Side-chain swaps in an antibody Fv against a tail fiber assembly protein

Our target is a tail fiber assembly protein from Enterobacterales: MMKYLYVNNLAYPYELKSLYVEKGEWPEEKGVDIDEVIFREYFYDTPPEGKYRCVGEDGLPAWVDIPPPTREEQIG

Our starting antibody Fv, numbered sequentially along each chain, is: VH: QVQLVQSGAEVKKPGASVKVSCKASGYALRYYLIHWVRQAPGQGLEWMGYIDSQFGITKYNEKFKGKATMTSDTSASTAYMELSSLRSDDTAVYYCARPYVNYQGGLAYWGQGTTVTVSS VL: DIVMTQSPSTLSASVGDRVTITCKASQSVLFMLAWYQQKPGKAPKLLISDASRLQSGVPSRFSGSGSGTEFTLTISSLQPDDFATYFCQQDVFPPETFGQGTKLEIK

Structure prediction before any mutation:
């Protein structure tokens, strides 16, 4: 069962869709429906080491390598 | 070691503006949201909004639209929040914070806070 | 806006006590609920994310439970270091509102 709308790297729960629509906050962009299994992997479970979530080519979430921090980013 | 270091305390007169900085280290700023949270003296926490440096997107609590402007400079690893037309009830500690997961999750990393005092 | 209501507002307890703080949401927030500890003059510290996920470095005496509209933070054996104010926050629906806080005073 598809429980979330995934768009712009965010997940919007269908269970709360009426609240989002009421406030004009439900996304208008085309997205991809995702199930609880995909949601748990990408939004609940700890990300794989050295990776961040992004929008994949198929519109589903995907894990992408975080570039190593530059010296500036590491020391601030 | 993820760290957020904020600019120092500010004392301002009503009508002035202030720009608070939040320098991120230990991770790449563009890949994680920066949220801003305020706490008026003796009060609870109040969510102000966030900035997404990867896409240049901001989300504001409606209460602070027109008051706060959130920006970032990824080359300087720094997020900013500017408060305009300051009033005495803008006196508060302002925190920047980063979520545990890059777009959602609780706010795992917090700056030390910047006290802004607005007095005539 | 989703209103987060904590109870009690102030709680006095002794070292060793089991303490429970409740957070109620005006609408379902699923499991997207965080708990924070804040000591005077300090930034909040994240204790629990996603209703029950204990954060790294947080003592195991802290636990969270609940889903939907009602959540609890439990301290199984209160320690002197646990004197603080505790906040819940929903992070499912902007604005990502906080509860009003619970001040835990140790007798």
């Amino acid at each position: 069962m598809m429980k979330y709308l995934y768009v712009n790297n965010l997940a919007y729960p269908y269970e709360l869709k009426s609240l989002y629509v009421e406030k004009g906050e439900w996304p208008e962009e085309k997205g991809v429906d995702i199930d609880e299994v995909i949601f748990r992997e990408y939004f609940y479970d700890t990300p794989p080491e050295g990776k961040y979530r992004c929008v994949g080519e198929d519109g589903l979430p995907a894990w992408v390598d975080i570039p190593p921090p530059t010296r500036e980013e590491q020391i601030g | 070691q993820v760290q957020l270091v904020q600019s120092g305390a500010e004392v301002k007169k009503p009508g002035a503006s202030v720009k608070v900085s939040c320098k991120a280290s230990g991770y790449a700023l563009r890949y994680y949201l920066i949220h801003w949270v305020r706490q008026a003296p003796g009060q609870g926490l109040e969510w102000m909004g966030y900035i997404d440096s990867q896409f240049g997107i901001t989300k504001y609590n409606e209460k602070f639209k027109g008051k706060a402007t959130m920006t970032s400079d990824t080359s300087a690893s720094t997020a900013y929040m500017e408060l305009s037309s300051l009033r005495s009830d803008d006196t508060a500690v302002y925190y920047c914070a980063r979520p545990y997961v890059n777009y959602q999750g609780g706010l795992a990393y917090w700056g030390q806070g910047t006290t802004v005092t607005v007095s005539s | 806006d989703i209103v987060m209501t904590q109870s009690p507002s102030t709680l006095s307890a002794s070292v060793g006590d089991r303490v429970t703080i409740t957070c109620k949401a005006s609408q379902s927030v699923l499991f997207m609920l965080a708990w924070y500890q804040q000591k005077p003059g300090k930034a909040p510290k994240l204790l629990i994310s996603d209703a029950s996920r204990l954060q790294s470095g947080v003592p195991s005496r802290f636990s969270g439970s609940g889903s939907g509209t009602e959540f609890t933070l439990t301290i199984s054996s209160l320690q002197p270091d646990d004197f603080a104010t505790y906040f819940c926050q929903q992070d499912v629906f902007p604005p990502e509102t906080f509860g009003q806080g619970t001040k835990l005073e140790i007798k």

Structures and binding effects alike are evaluated in silico, so they are predictions rather than measurements.

Under the first swap, H:N102Y, the interface is predicted to become neither stronger nor weaker. I use H: and L: for the binder's heavy and light chains, and no prefix for the target. H:Asn102, in CDR-H3, hydrogen-bonds to the backbone of Arg53, whereas tyrosine only grazes that residue. The bond seems dispensable, and the starting design remains our best so far, which I'll call the template.

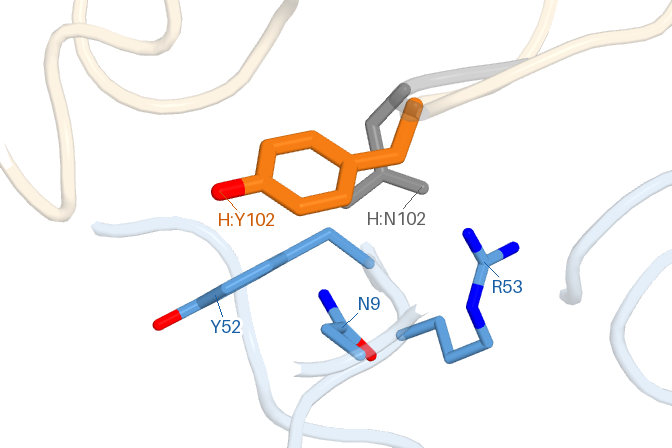
H:N102Y is shown with target Asn9, Tyr52 and Arg53, the old side chain in gray, the new in orange and the target's residues in blue. In every panel, a dashed line is a polar contact in that particular model; the description keeps to bonds found in a majority of the models.

Carrying L:L30G in round two, the modelled complex appears less stable than the template. L:Leu30, in CDR-L1, rests against Pro13 and Glu15. Glycine has no side chain to cover that surface and makes a loop more flexible. Either could matter, though this variant has no reliable structure to inspect. We keep leucine.

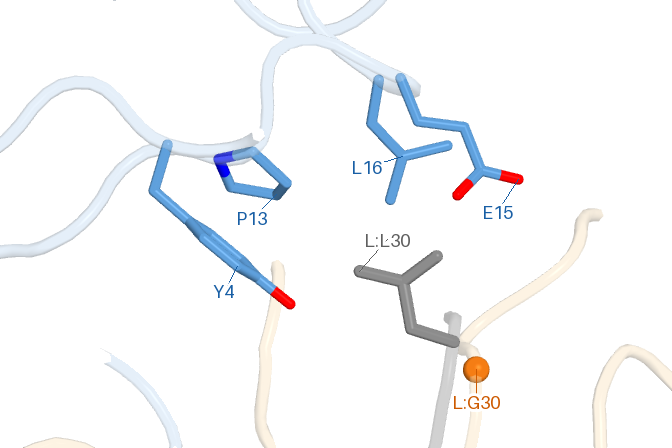
L:L30G is shown with target Tyr4, Pro13, Glu15 and Leu16.

In round three, the H:N102W variant's predicted binding parallels the template's. Tryptophan gives up the hydrogen bond to Arg53 and lays its broad ring against Phe43 and Tyr44, while neighboring H:Tyr103 loses contact with Asn9. The gains and losses may simply cancel, and the template stays.

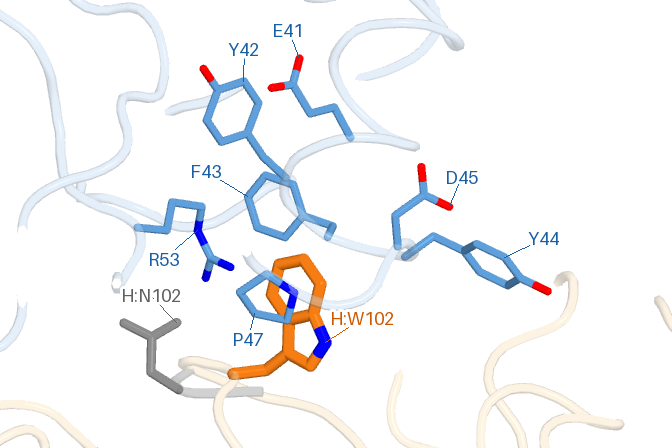
H:N102W is shown with target residues including Phe43, Tyr44 and Arg53.

Here's my read on round four, H:Y32F, H:N102L and L:F31V together: probably a loss in predicted affinity. In the template, H:Tyr32 of CDR-H1 brushes Ile66, H:Asn102 bonds to Arg53, and L:Phe31 of CDR-L1 sits against Phe39 and Tyr44. The variant's pose is uncertain. I suspect valine is too small for that aromatic patch, but the swaps can't be separated, and none is kept.

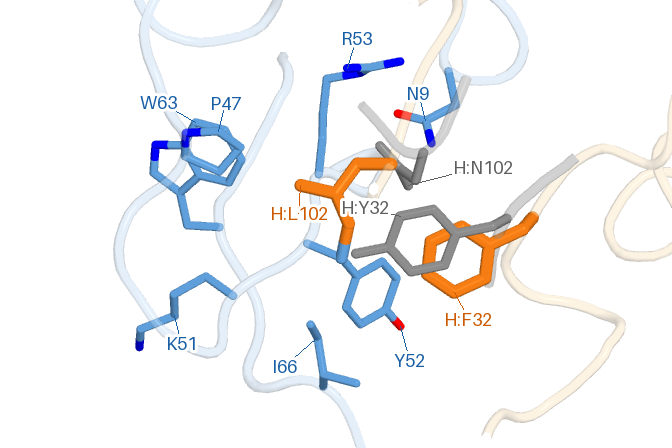
H:N102L and H:Y32F are shown with target residues including Tyr52, Arg53 and Ile66.

Under H:Y31H, in round five, the interface is expected to be about as strong as before. H:Tyr31, in CDR-H1, lies against Tyr52 and Pro67. Histidine preserves both contacts and adds a hydrogen bond to Tyr52. Either flat ring seems to serve, and the new bond may only repay the cost of shedding water. Tyrosine stays.

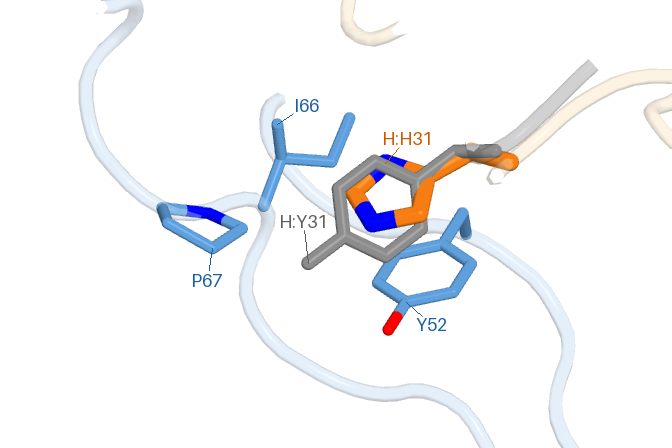
H:Y31H is shown with target Tyr52, Ile66 and Pro67.

Carrying H:Y31F, H:Q104V and L:S28W, round six's modelled complex appears less stable than the template. Beyond H:Tyr31's packing, the original contacts are faint: H:Gln104 of CDR-H3 with Ala11 and Phe43, and L:Ser28 of CDR-L1 with Glu15 and Leu16. Lost polar groups or tryptophan's bulk could be responsible, but without a dependable pose I can't say which. We drop all three.

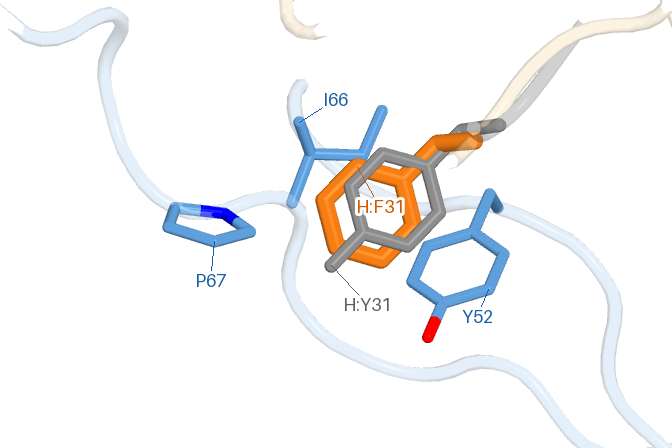
H:Y31F is shown with target Tyr52, Ile66 and Pro67.

In round seven, the H:Y100R variant's predicted binding outperforms the template's. H:Tyr100, in CDR-H3, hardly reaches Thr46, while arginine hydrogen-bonds to the backbone of Tyr44. A long, flexible donor plausibly suits that carbonyl better than a rigid ring. H:Val101 also gains packing against Phe43, although H:Tyr103 loses Asn9 and L:Arg53 loses its own bond to Tyr44. This variant becomes the template.

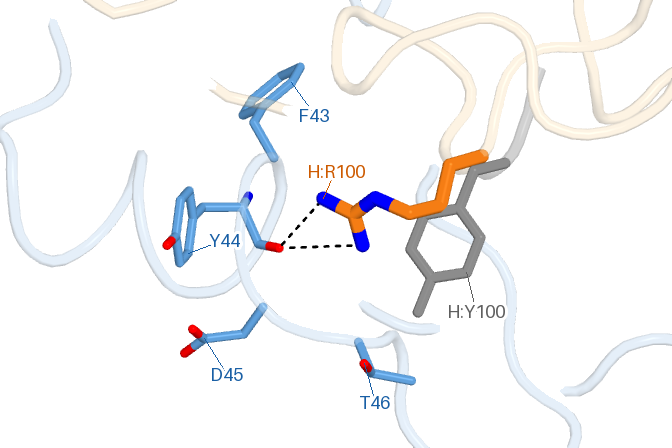
H:Y100R is shown with target Phe43, Tyr44, Asp45 and Thr46.

My read on round eight, H:Y31F, H:N102W and L:V92F, is probably a large loss in predicted affinity. Beforehand, H:Tyr31 contacts Tyr52, Ile66 and Pro67, and H:Asn102 just skims Arg53. L:Val92, in CDR-L3, nestles against Leu16 and bonds through its backbone to Tyr20. Phenylalanine might crowd that close approach, but the variant can't be placed reliably and the swap isn't tested alone. The template stands.

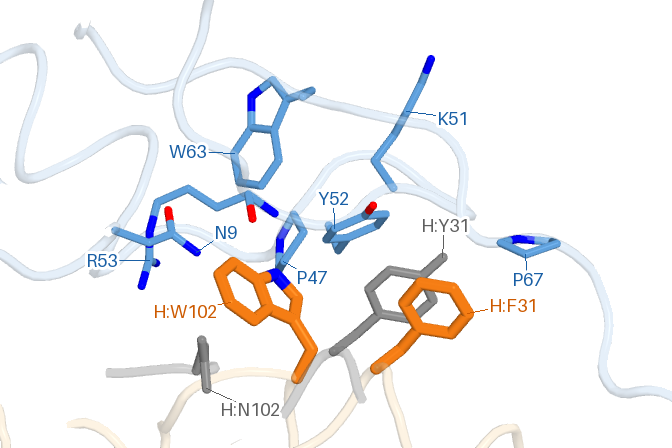
H:Y31F and H:N102W are shown with target residues including Tyr52, Arg53 and Pro67.

Under H:K59L, in round nine, the predicted interface becomes neither stronger nor weaker. H:Lys59, in CDR-H2, forms a salt bridge with Glu25, and leucine finds no lasting contact. Meanwhile, H:Gln104 replaces H:Val101 against Phe43. The bridge apparently contributes little, as is common when water competes for the charges. We stay with lysine.

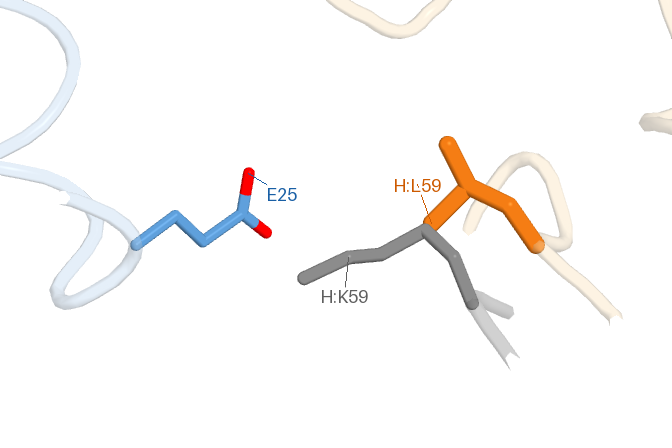
H:K59L is shown with target Glu25.

Carrying H:Y31R, L:D50K and L:R53H, round ten's computed complex appears far less stable than the template. These swaps replace the ring facing Tyr52, Ile66 and Pro67, plus two CDR-L2 residues: L:Asp50, against Tyr44, and L:Arg53, bonded to Thr46. No trustworthy pose emerges. Disturbing two patches while reversing a charge may be too much, and none of the swaps goes forward.

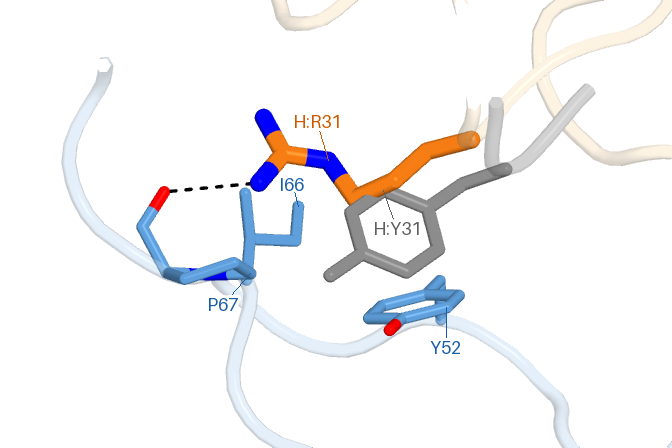
H:Y31R is shown with target Tyr52, Ile66 and Pro67.

In round eleven, the L:M32F variant is predicted to outperform the template in binding. L:Met32, in CDR-L1, touches Tyr4 and Phe39. Phenylalanine keeps only Phe39, but ring against ring may be the better fit. Elsewhere, H:Gln54 gains a hydrogen bond to Tyr52, H:Lys23 loses one to the Gly76 backbone, and H:Val101 eases off Phe43. This is our new template.

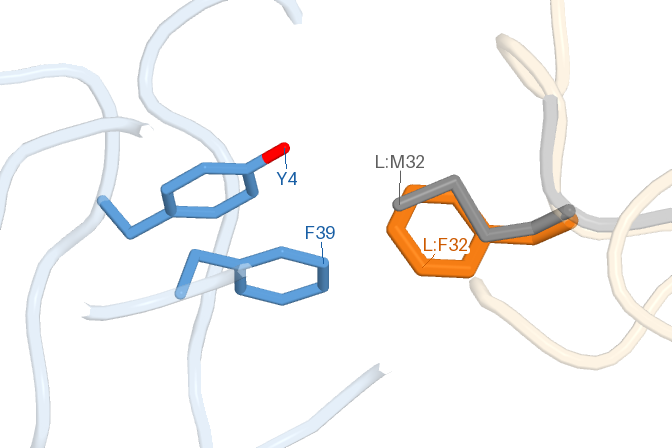
L:M32F is shown with target Tyr4 and Phe39.

Here's my read on L:F32Y, round twelve: probably a large drop in predicted affinity. The ring still meets Phe39, and H:Gln54 loses its bond to Tyr52, which hardly explains so large an effect. Perhaps the added hydroxyl is buried in a hydrophobic spot without a partner. We keep phenylalanine.

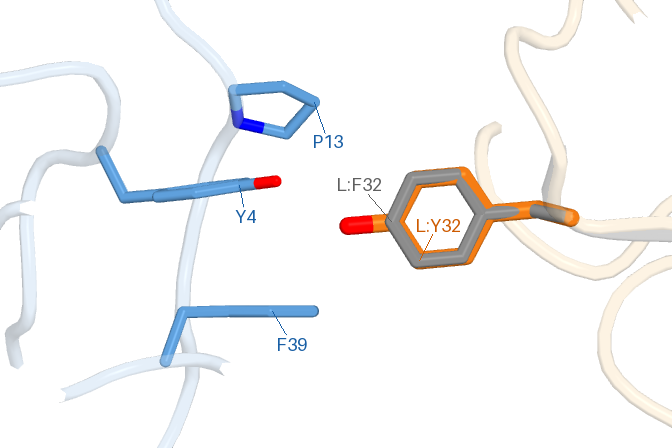
L:F32Y is shown with target Tyr4, Pro13 and Phe39.

Under H:A28T, H:V101L and L:P94L, in round thirteen, the interface is predicted to become stronger. In CDR-H3, H:Leu101 settles against Phe43 and Pro47, which valine only brushed. In CDR-H1, H:Thr28 adds faint contacts with Ile66, Pro67 and Pro69 to alanine's with Glu73. In CDR-L3, L:Leu94 grazes Lys23 and Glu25, where proline grazed Tyr20.

Around them, L:Phe32 gains Pro13, L:Phe93 gains Leu16, and L:Arg53 regains its bond to Tyr44. The H:Gln54 bond to Tyr52 goes, as do the salt bridges from H:Lys59 to Glu25 and L:Asp1 to Lys23. The longer hydrophobic reach of H:Leu101 is a tempting explanation, but the credit belongs to the group, and all three enter the template.

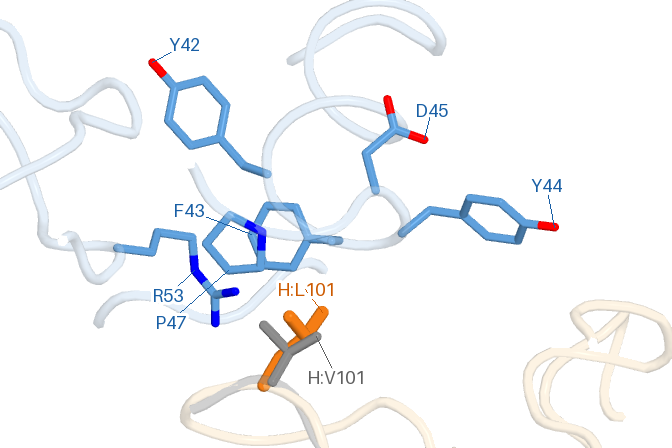
H:V101L is shown with target residues including Phe43, Pro47 and Arg53.

Carrying L:L94Y in round fourteen, the modelled complex appears as stable as the template. Like leucine, tyrosine makes only glancing contact with Lys23 and Glu25, which suggests this position has room to spare and little to grip. Leucine stays.

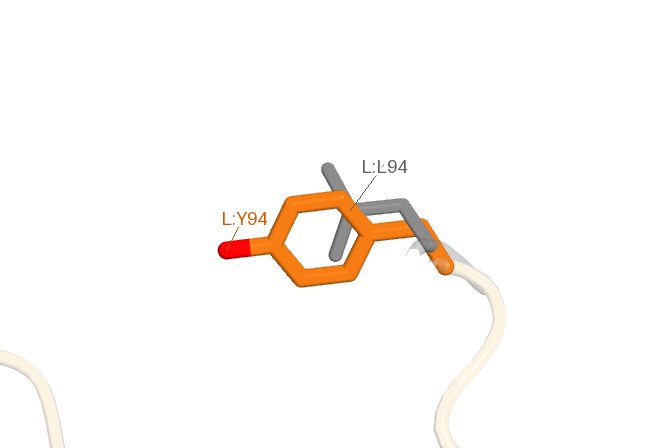
L:L94Y is shown with no target residue close enough to be drawn.

In round fifteen, the H:T28L, L:Q27Y and L:F93R variant's predicted binding falls far short of the template's. H:Leu28 now rests on Pro69, and L:Tyr27, in CDR-L1, keeps glutamine's contact with Leu19 while adding Leu16 and a hydrogen bond to Ser18. In CDR-L3, however, L:Phe93 covered Leu16, Leu19, Tyr20 and Lys23. Arginine loses Leu16 and Tyr20, and its new salt bridge to Glu25 comes with a positive charge beside Lys23. Lost aromatic packing and repulsion may outweigh the gains, though heavy-chain contacts shift too and no swap is isolated. We keep none.

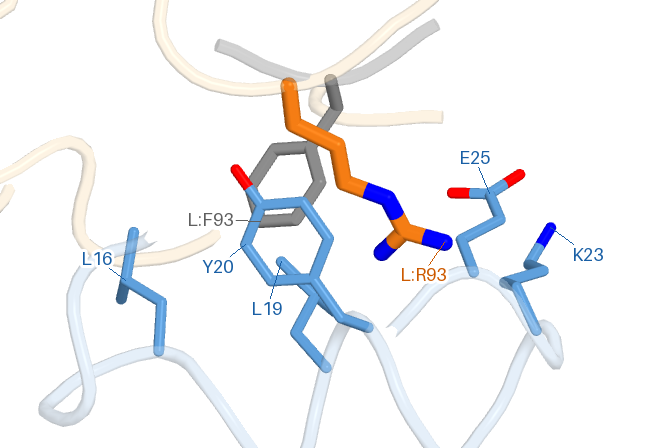
L:F93R is shown with target Leu16, Leu19, Tyr20, Lys23 and Glu25.

My read on L:R53A, round sixteen, is probably a loss in predicted affinity. This CDR-L2 arginine lies against Tyr44 and hydrogen-bonds to its backbone and to Thr46. Alanine retains contact with Tyr44 but makes neither bond, suggesting that the long polar side chain matters. Arginine stays.

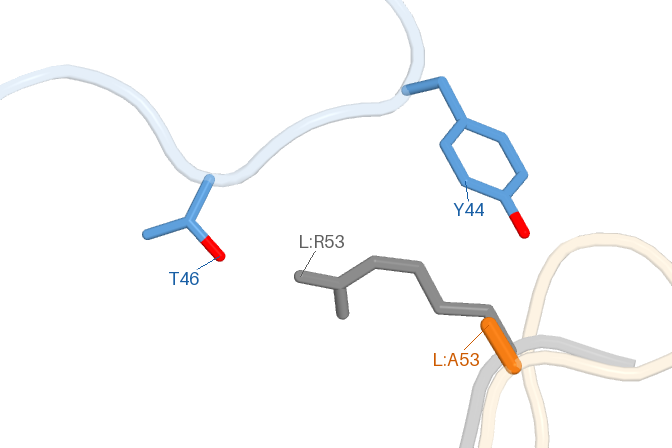
L:R53A is shown with target Tyr44 and Thr46.

The best design overall is therefore round thirteen's, carrying H:A28T, H:Y100R, H:V101L, L:M32F and L:P94L. Its interface is modelled with confidence, and it is predicted to bind far better than the start.

Here is its sequence: VH: QVQLVQSGAEVKKPGASVKVSCKASGYTLRYYLIHWVRQAPGQGLEWMGYIDSQFGITKYNEKFKGKATMTSDTSASTAYMELSSLRSDDTAVYYCARPRLNYQGGLAYWGQGTTVTVSS VL: DIVMTQSPSTLSASVGDRVTITCKASQSVLFFLAWYQQKPGKAPKLLISDASRLQSGVPSRFSGSGSGTEFTLTISSLQPDDFATYFCQQDVFLPETFGQGTKLEIK

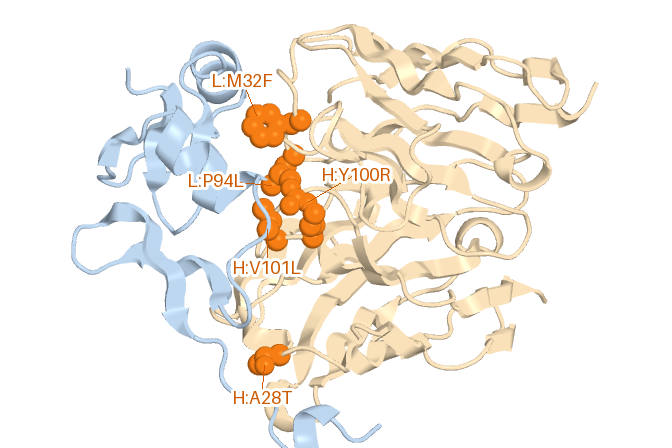
The whole final complex is shown with the target in pale blue, the binder in pale orange and the side chains that differ from the start as orange spheres.

So what does this target want? Along Phe43 to Pro47, the predictions favor long hydrogen-bond donors, H:Arg100 and L:Arg53, beside hydrophobic H:Leu101, whose support comes from a combined swap. Around Pro13 and Phe39, they favor nonpolar side chains, L:Leu30 and L:Phe32, and probably L:Phe31. With less certainty, they favor compact L:Val92 and aromatic L:Phe93 against Leu16 and Tyr20, and a flat ring at H:31 against Tyr52 and Pro67.

Positions H:59, H:102 and L:94 tolerate the single swaps tried, and an extra hydrogen bond or salt bridge is no guarantee of a predicted gain. The predictions argue against stripping down L:Leu30 or L:Arg53, and strongly against a hydroxyl on L:Phe32. The combined swaps also suggest caution with bulk at L:92 and with positive charge at H:31, L:50 or L:93.